# Reading mutations in a minibinder against a cucurbit phosphotransfer protein

The target is a histidine-containing phosphotransfer protein from Cucurbitaceae.

Target sequence: MNSISSTINHLCIIFIPCFQVFFFHFSFHFESKMALPILKGLLQDYVQSLLNEKIIDERFSQIRTKLEEPDFIQLINVYLNDVESRLSEFSCFIDSVDVNFSKLSMMAHKIEEKSTRIGARHMKLASIHLIQACDKEDHKLVSQSLCWMKHEFINTRNKLQPVLQMEQRILRLMSKQT

Starting binder sequence: NDNDDELEEEEEELRELKKLLAKVKKEKKEVKKMIKKTSNKETREALKSMLKLLNLMEKRVKKYIRKVKKEIKKLKKQ

Backbone model:
């Protein structure tokens, strides 16, 4: 019992820093002329894998190639923070005594619009299901669809964080080469 | 003399790339162990995403190791 509980707690503590440890090793211990091309290639391969998994769509790739790294990083961070805040607000409204499904539908539409704009495909699809549940005024279906969307949000955020971290490192490496 | 300096530079690059490859392989082993131990679905999916990223990085590092080994071989033939 203690062993199992301690292992679970250890994984939770290590999981978030494990991702940072990966980039720390790459960034800190790898000072070579090939650091920038390796990282750019890795980023491209990773973005392609997210496209293949349909986590993102071509809109995301178009935005990434059109924007400078700082603007792209900010755009994605703003999206992630905004959606997280909206999901929290949605959760509060669904738990109220007199559920206003029209209000919930409008809130879900806003998440869908923002997800479509940046090419977050899984978030867009989850938003469409949530909108449909709100339009049916089915509280159980809305609760299930919201749970699904929160899961998709966590998955999307976790998969986009490496993109942001690689973009940030590329920006730093590029400033050293000027 | 210029060839000797260039050869030393490429051999240093090879050493650095091999160090990075070893670290990537170690991280892959640890992530695979964590995947087997975790029961949390969200944690498992995040670890699988990390493993995918490490596999891509291993492929890239191996590619550049081959390029540097080829260049070293070329410089030694001069």
């Amino acid at each position: 019992m203690n062993s199992i509980s301690s292992t679970i707690n250890h994984l939770c503590i290590i999981f978030i820093p494990c991702f940072q440890v990966f980039f720390f090793h790459f960034s800190f211990h790898f000072e070579s002329k090939m650091a920038l091309p390796i990282l750019k290639g890795l980023l491209q391969d990773y973005v392609q894998s997210l496209l293949n998994e349909k986590i993102i769509d071509e809109r995301f790739s178009q935005i990434r190639t059109k924007l400078e790294e700082p603007d792209f990083i900010q755009l994605i961070n703003v999206y992630l923070n905004d959606v997280e805040s909206r999901l929290s607000e949605f959760s509060c409204f669904i738990d109220s005594v007199d559920v206003n499904f029209s209000k919930l539908s409008m809130m879900a539409h806003k998440i869908e619009e923002k997800s479509t704009r940046i090419g977050a495909r899984h978030m867009k699809l989850a938003s469409i299901h949530l909108i449909q549940a709100c339009d049916k005024e089915d509280h159980k279906l809305v609760s299930q669809s919201l749970c699904w969307m929160k899961h998709e949000f966590i998955n999307t955020r976790n998969k986009l964080q490496p993109v942001l971290q690689m973009e940030q490192r590329i920006l730093r490496l590029m400033s050293k080469q000027t | 003399n210029d060839n000797d300096d260039e050869l030393e530079e490429e051999e240093e690059e090879l050493r650095e790339l091999k160090k990075l490859l070893a670290k990537v392989k170690k991280e892959k082993k640890e992530v695979k162990k964590m995947i087997k131990k975790t029961s949390n679905k969200e944690t498992r999916e995040a670890l699988k995403s990390m493993l995918k990223l490490l596999n891509l990085m291993e492929k890239r590092v191996k590619k550049y190791i081959r390029k540097v080994k080829k260049e070293i071989k070329k410089l030694k033939k001069q």

Every structure here, and every gain, loss or tie in binding, is a computational estimate rather than a measurement.

## 1. Binder positions 46, 56 and 60

Does A46→L/L56→T/R60→Y leave the binder's affinity intact? No, predicted affinity falls far below that of the reference, the best design so far, which for now is the starting binder.

In the reference's second helix, A46 touches target F15, L56 lies against target D45 and Y46, and R60 forms a salt bridge with D45. The mutant has no reliable docking position, so we cannot tell which change does the damage.

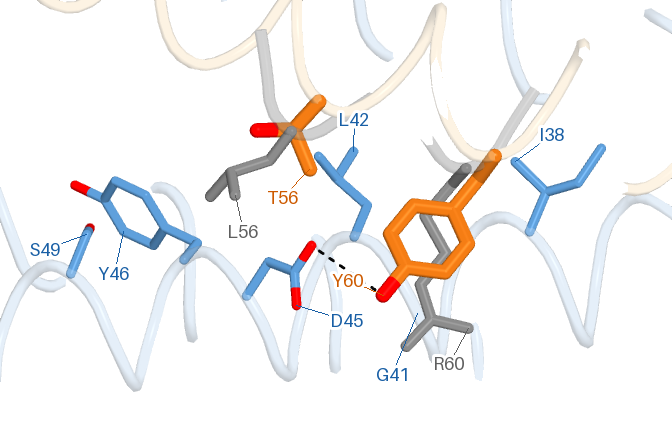
R60→Y and L56→T near target G41, D45 and Y46, with old side chains gray, new ones orange and target residues blue. Each close-up shows one of several predicted models, with close polar atoms joined by dashes; some don't hold up in repeat predictions, and the text doesn't count them.

## 2. Binder positions 10, 20 and 56

Is E10→S/L20→P/L56→F expected to keep, gain or lose binding? It is likely to lose a great deal, and its placement is uncertain.

In the first helix, E10 pairs with target K33 and L20 rests on target F26 and F30. Serine removes the charge, proline tends to break helices, and phenylalanine may crowd the site at 56. Any of these could be responsible.

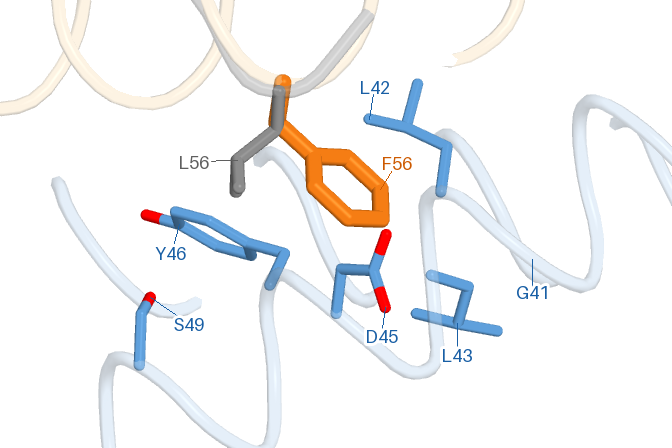
L56→F, laid onto the earlier pose, near target L42, D45 and Y46.

## 3. Binder position 57

Would passing over M57→K mean missing a better binder? No, predicted binding declines steeply, and no convincing complex emerges.

M57, in the second helix, nestles among target F22, F26 and L42. Lysine probably fails because these oily neighbors offer nothing to offset its charge.

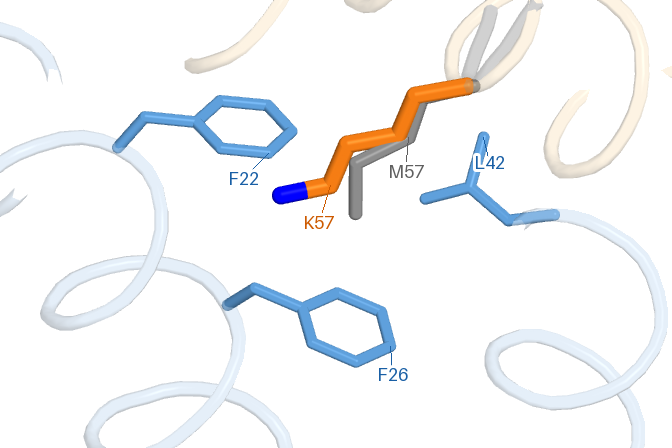
M57→K, laid onto the earlier pose, near target F22, F26 and L42.

## 4. Binder position 60

After R60→Q, does the binder hold the target more or less tightly? Much more tightly, the prediction says, and this mutant becomes the reference.

Glutamine trades the salt bridge to target D45 for a hydrogen bond, keeps touching target G41 and adds target L42. Binder V61 also reaches target I38, while binder L53 leaves L42. A shorter, neutral side chain seems to fit this partly hydrophobic spot better while still reaching D45.

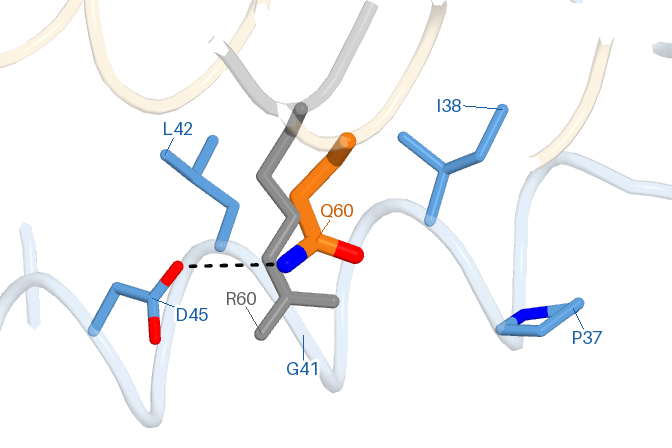
R60→Q near target G41, L42 and D45.

## 5. Binder positions 13 and 50

Might E13→W/M50→F be expected to bind more poorly? Yes, poorer binding is expected.

E13 hydrogen-bonds to target S32 and touches K33 in the same loop, whereas tryptophan leans on target M34. The salt bridge from binder E10 to K33 also disappears. F50 extends methionine's contact with target F19 to C18 and F22, but the extra packing may not repay the lost polar links.

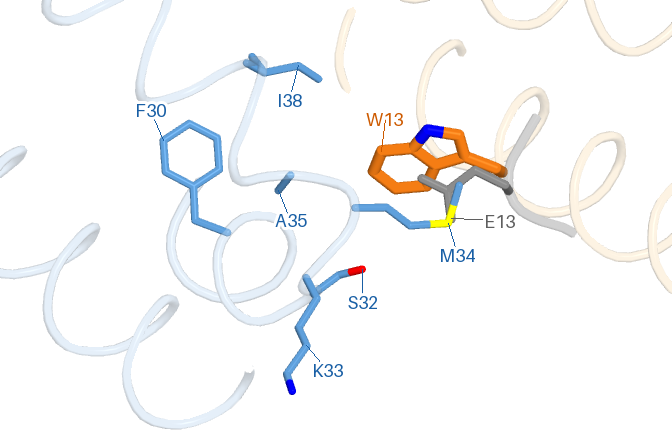
E13→W near target S32, K33 and M34.

## 6. Binder positions 23 and 50

What does K23→W/M50→V do to affinity? Nothing meaningful; predicted affinity holds steady, and the reference stays.

Position 23, in the first helix, exchanges target F26 for F22 and H25, while position 50 moves from target F19 to F15. Swapping one set of ring contacts for another appears to be an even trade.

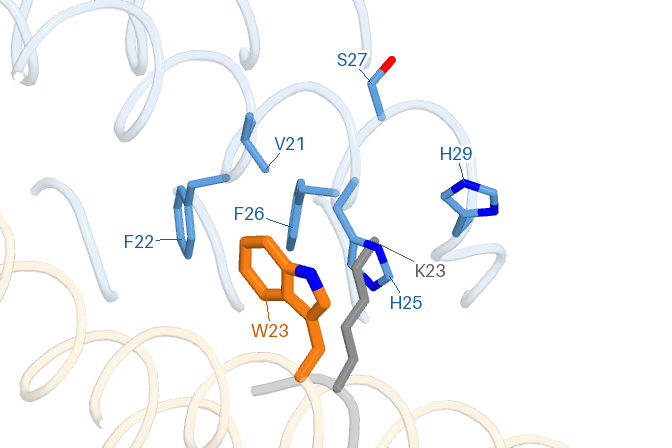
K23→W near target F22, H25 and F26.

## 7. Binder positions 10, 56 and 64

Does affinity survive E10→N/L56→Q/Y64→W? No, it is predicted to drop sharply, with no dependable binding arrangement.

The mutations remove the charge facing target K33, make the leucine site beside target Y46 polar, and enlarge a ring that already covers target M34, P37 and I38. This mutant alone cannot separate their effects.

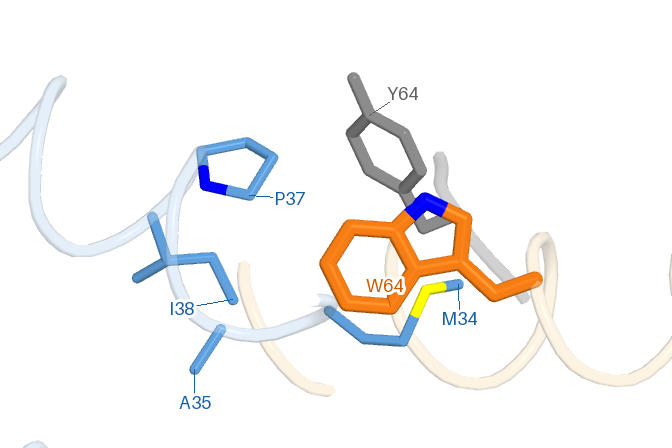
Y64→W near target M34, P37 and I38.

## 8. Binder position 60

Should Q60→S keep, gain or lose binding? It is predicted to lose heavily.

Serine only grazes target I38, giving up glutamine's hydrogen bond to target D45 and its packing against G41 and L42. Being neutral and polar is apparently not enough: the side chain must also span the gap.

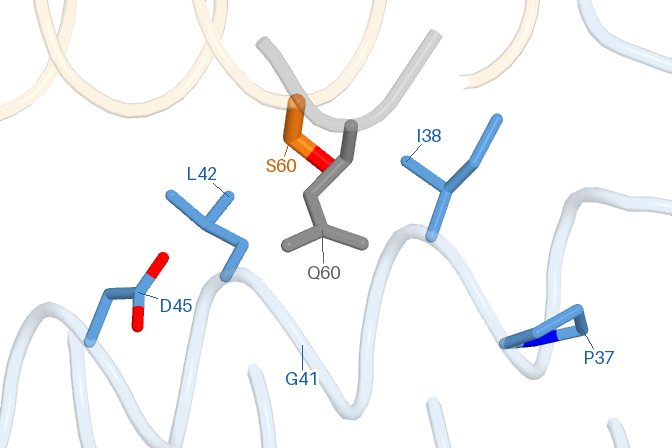
Q60→S near target I38, G41, L42 and D45.

## 9. Binder positions 10 and 50

If we skip E10→M/M50→I, do we miss a better binder? No, the mutant is predicted to bind far worse and cannot be placed with confidence.

Methionine cannot form E10's salt bridge with target K33, and isoleucine puts a branched side chain where M50 meets target F19. The similarly branched valine was tolerated in mutant 6, which casts suspicion on position 10, although no mutant changes it alone.

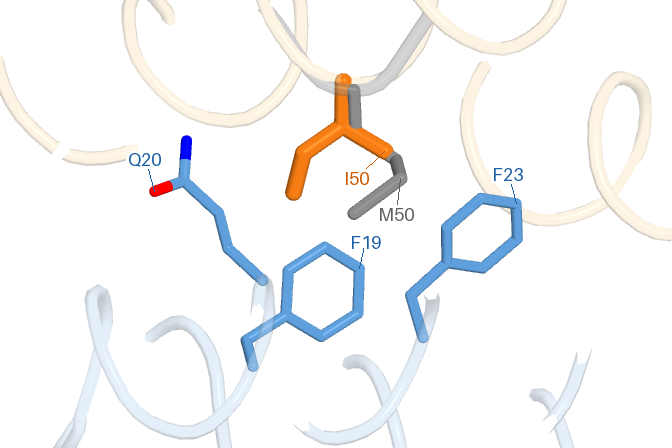
M50→I, laid onto the earlier pose, near target F19, Q20 and F23.

## 10. Binder position 47

With L47→I, is the binder's grip tighter or looser? Apparently neither; computed binding looks unchanged.

Neither side chain makes lasting contact with the target from this second-helix position, which probably explains the tolerance. Binder V61 lets go of target I38 at no evident cost.

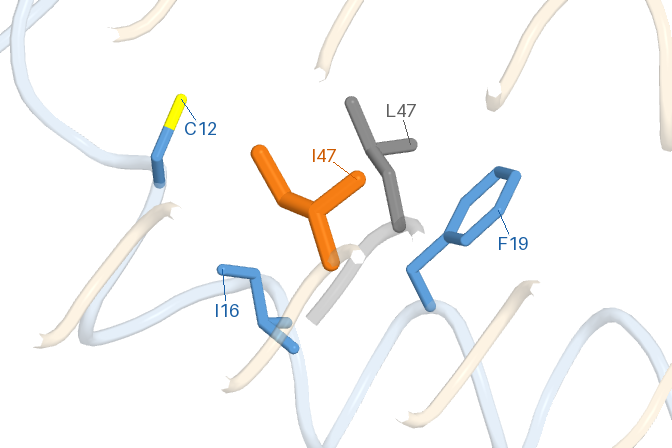
L47→I near target C12, I16 and F19.

## 11. Binder positions 42 and 47

Might E42→F/L47→V weaken binding? No, predicted binding is similar, so we keep the reference.

Position 47 still has no regular partner. F42 reaches target L11 and H151, where glutamate had no stable contact, and binder L53 picks up target F23 and L42. Added contacts do not guarantee a better design.

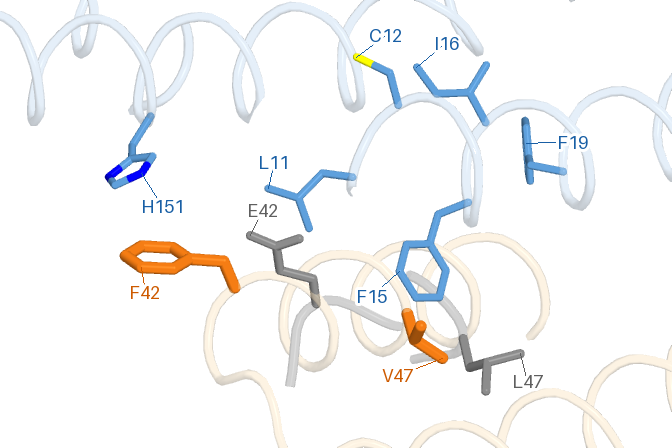
E42→F and L47→V near target L11, F15, F19 and H151.

## 12. Binder positions 30, 53 and 54

What does E30→M/L53→M/L54→Q do to affinity? The estimate hardly moves, and these mutations are left behind.

Position 30 stays clear of the target, while Q54 newly touches target F22. M53 keeps leucine's partners, target Y46 and P162, and adds F19, F22, L42 and M166. A flexible hydrophobic chain seems acceptable in this hollow, without an evident advantage.

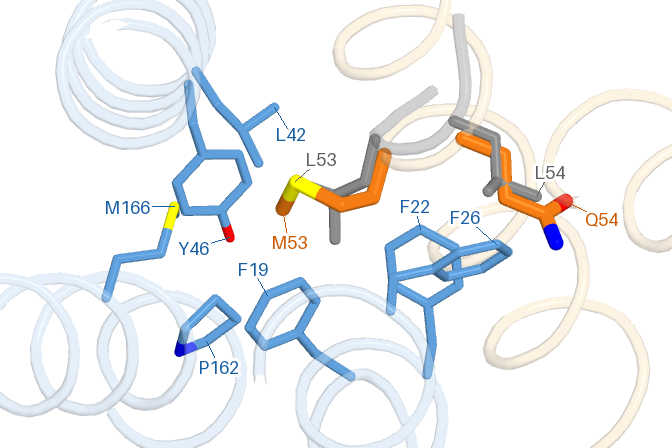
L53→M and L54→Q near target F19, F22, Y46 and P162.

## 13. Binder positions 42, 50 and 57

Does E42→M/M50→K/M57→L leave affinity intact? Predicted affinity actually increases, and all three mutations enter the new reference.

The binder shifts on the target. M42 brushes target I154, K50 gives up methionine's contact with target F19, and L57 touches target F26 as well as L42. Leucine preserves the oily character that lysine removed at 57, but we cannot credit any single mutation.

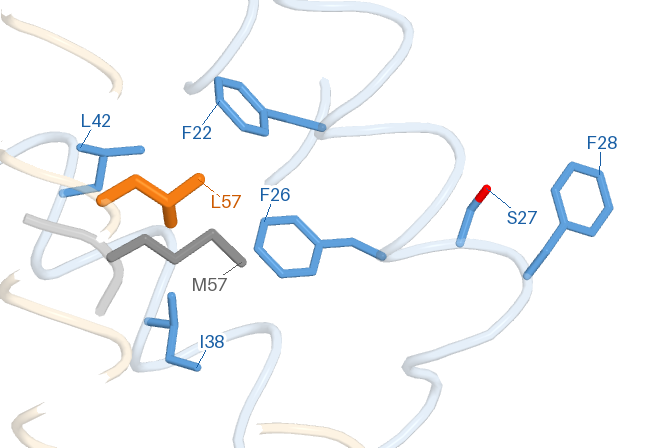
M57→L near target F22, F26 and L42.

## 14. Binder position 43

Would you expect T43→N to keep, gain or lose binding? It is likely to keep it, and the reference is unchanged.

Asparagine meets target F15, where threonine had no consistent partner. Binder V24, M42 and K50 also gain contacts with target F26, H151 and F22, respectively. The contacts do not explain why no benefit follows.

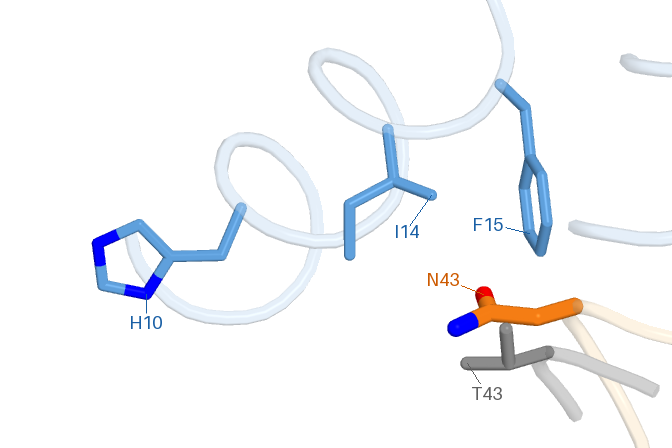
T43→N near target H10, I14 and F15.

## 15. Binder position 53

Would leaving out L53→R cost us a better binder? No, predicted binding collapses, and the mutant finds no trustworthy position on the target.

L53 sits against target Y46 and P162. Arginine would push a long, charged side chain into a largely nonpolar hollow, a likely reason for the loss.

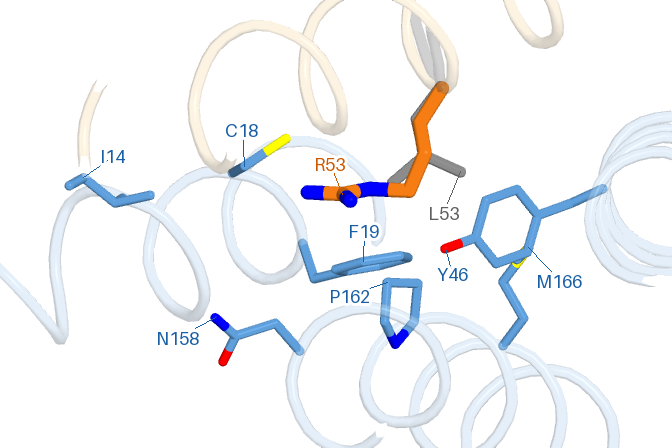
L53→R, laid onto the earlier pose, near target F19, Y46, P162 and M166.

## 16. Binder position 56

After L56→Q, is binding stronger or weaker? Far weaker, according to the prediction.

Leucine lies snugly against target D45 and Y46. Glutamine only skims them, along with target L42 and S49, and the binder shifts. Threonine and phenylalanine also appeared in much poorer mutants, so both leucine's shape and its hydrophobicity may matter, though only glutamine is tested alone.

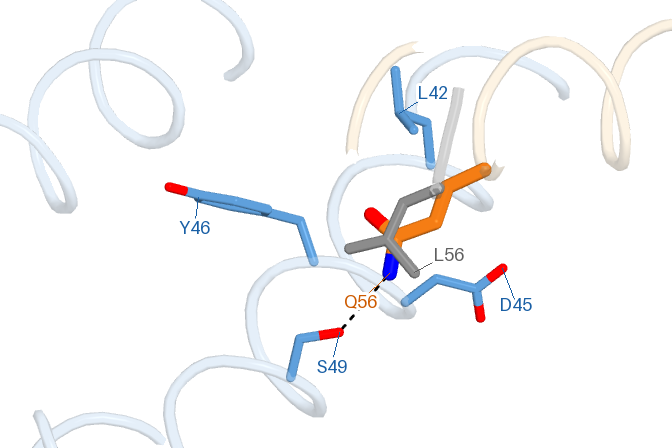
L56→Q near target L42, D45, Y46 and S49.

## 17. Binder positions 47 and 53

Might L47→V/L53→F bind more poorly? Yes, much poorer binding is expected.

V47 remains out of contact and was tolerated in mutant 11, so suspicion falls on F53. Its ring touches target F19, F22, F23, L42 and M166 but abandons Y46 and P162. Methionine kept those partners in mutant 12, suggesting that a rigid ring cannot sit where the flexible chains do.

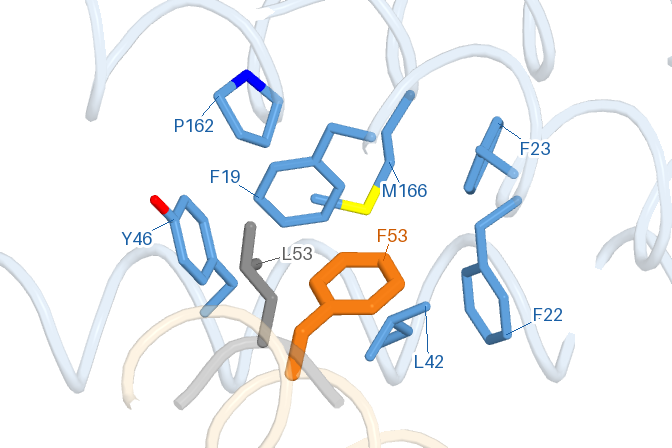
L53→F near target F19, F22, F23, Y46 and P162.

## 18. Binder positions 49 and 77

What does S49→N/K77→A do to affinity? It raises the predicted affinity, and this mutant becomes the reference.

Binder S49 only grazes target K159. Asparagine packs against K159 and target Y46 and hydrogen-bonds to the tyrosine. The binder shifts, bringing its K52 against target Y46 and S49. Position 77, near the binder's end, has no lasting target contact before or after, so N49 is the likelier contributor, though it is not tested alone.

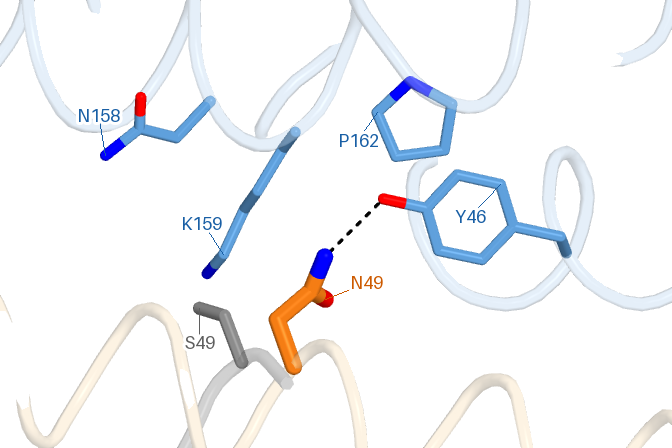
S49→N near target Y46, N158, K159 and P162.

## The best design and what the target favors

Mutant 18 is the best design overall and is predicted to bind far better than the start. It carries E42→M/S49→N/M50→K/M57→L/R60→Q/K77→A.

Final binder sequence: NDNDDELEEEEEELRELKKLLAKVKKEKKEVKKMIKKTSNKMTREALKNKLKLLNLLEKQVKKYIRKVKKEIKKLKAQ

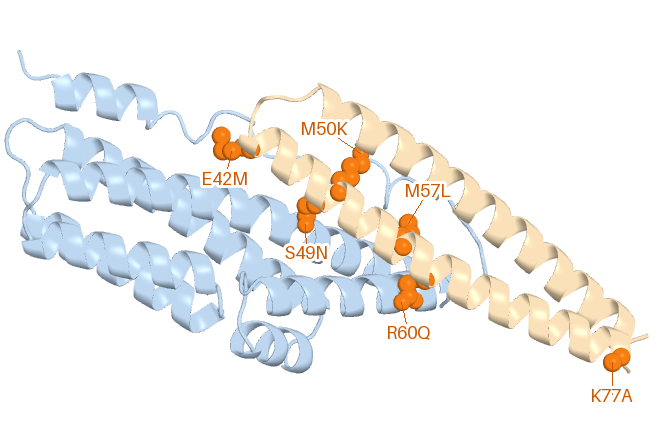
The whole final complex, with the target pale blue, the binder pale orange and side chains that differ from the start as orange spheres.

The predictions favor an interface carried by the binder's second helix, with a nonpolar center. They favor leucine, or perhaps methionine, at 53 against target Y46 and P162, leucine at 56 against target D45 and Y46, and a hydrophobic side chain at 57 against target L42.

Around that center, they favor polar side chains of the right reach: glutamine at 60 for target D45 and probably asparagine at 49 for target Y46. In the final model, binder K52 and K59 add salt bridges to target E53 and D45, and Y64 covers target M34, P37 and I38. From the first helix, E13 hydrogen-bonds to target S32, while L17 and L20 rest on target F30. The individual worth of these supporting contacts is untested.

Positions 43 and 47 tolerate conservative changes. The predictions argue against positive charge at 53 or 57, glutamine at 56, a side chain as short as serine at 60 and probably an aromatic ring at 53. They also give little reason to add bulk simply to touch more of the target's phenylalanines.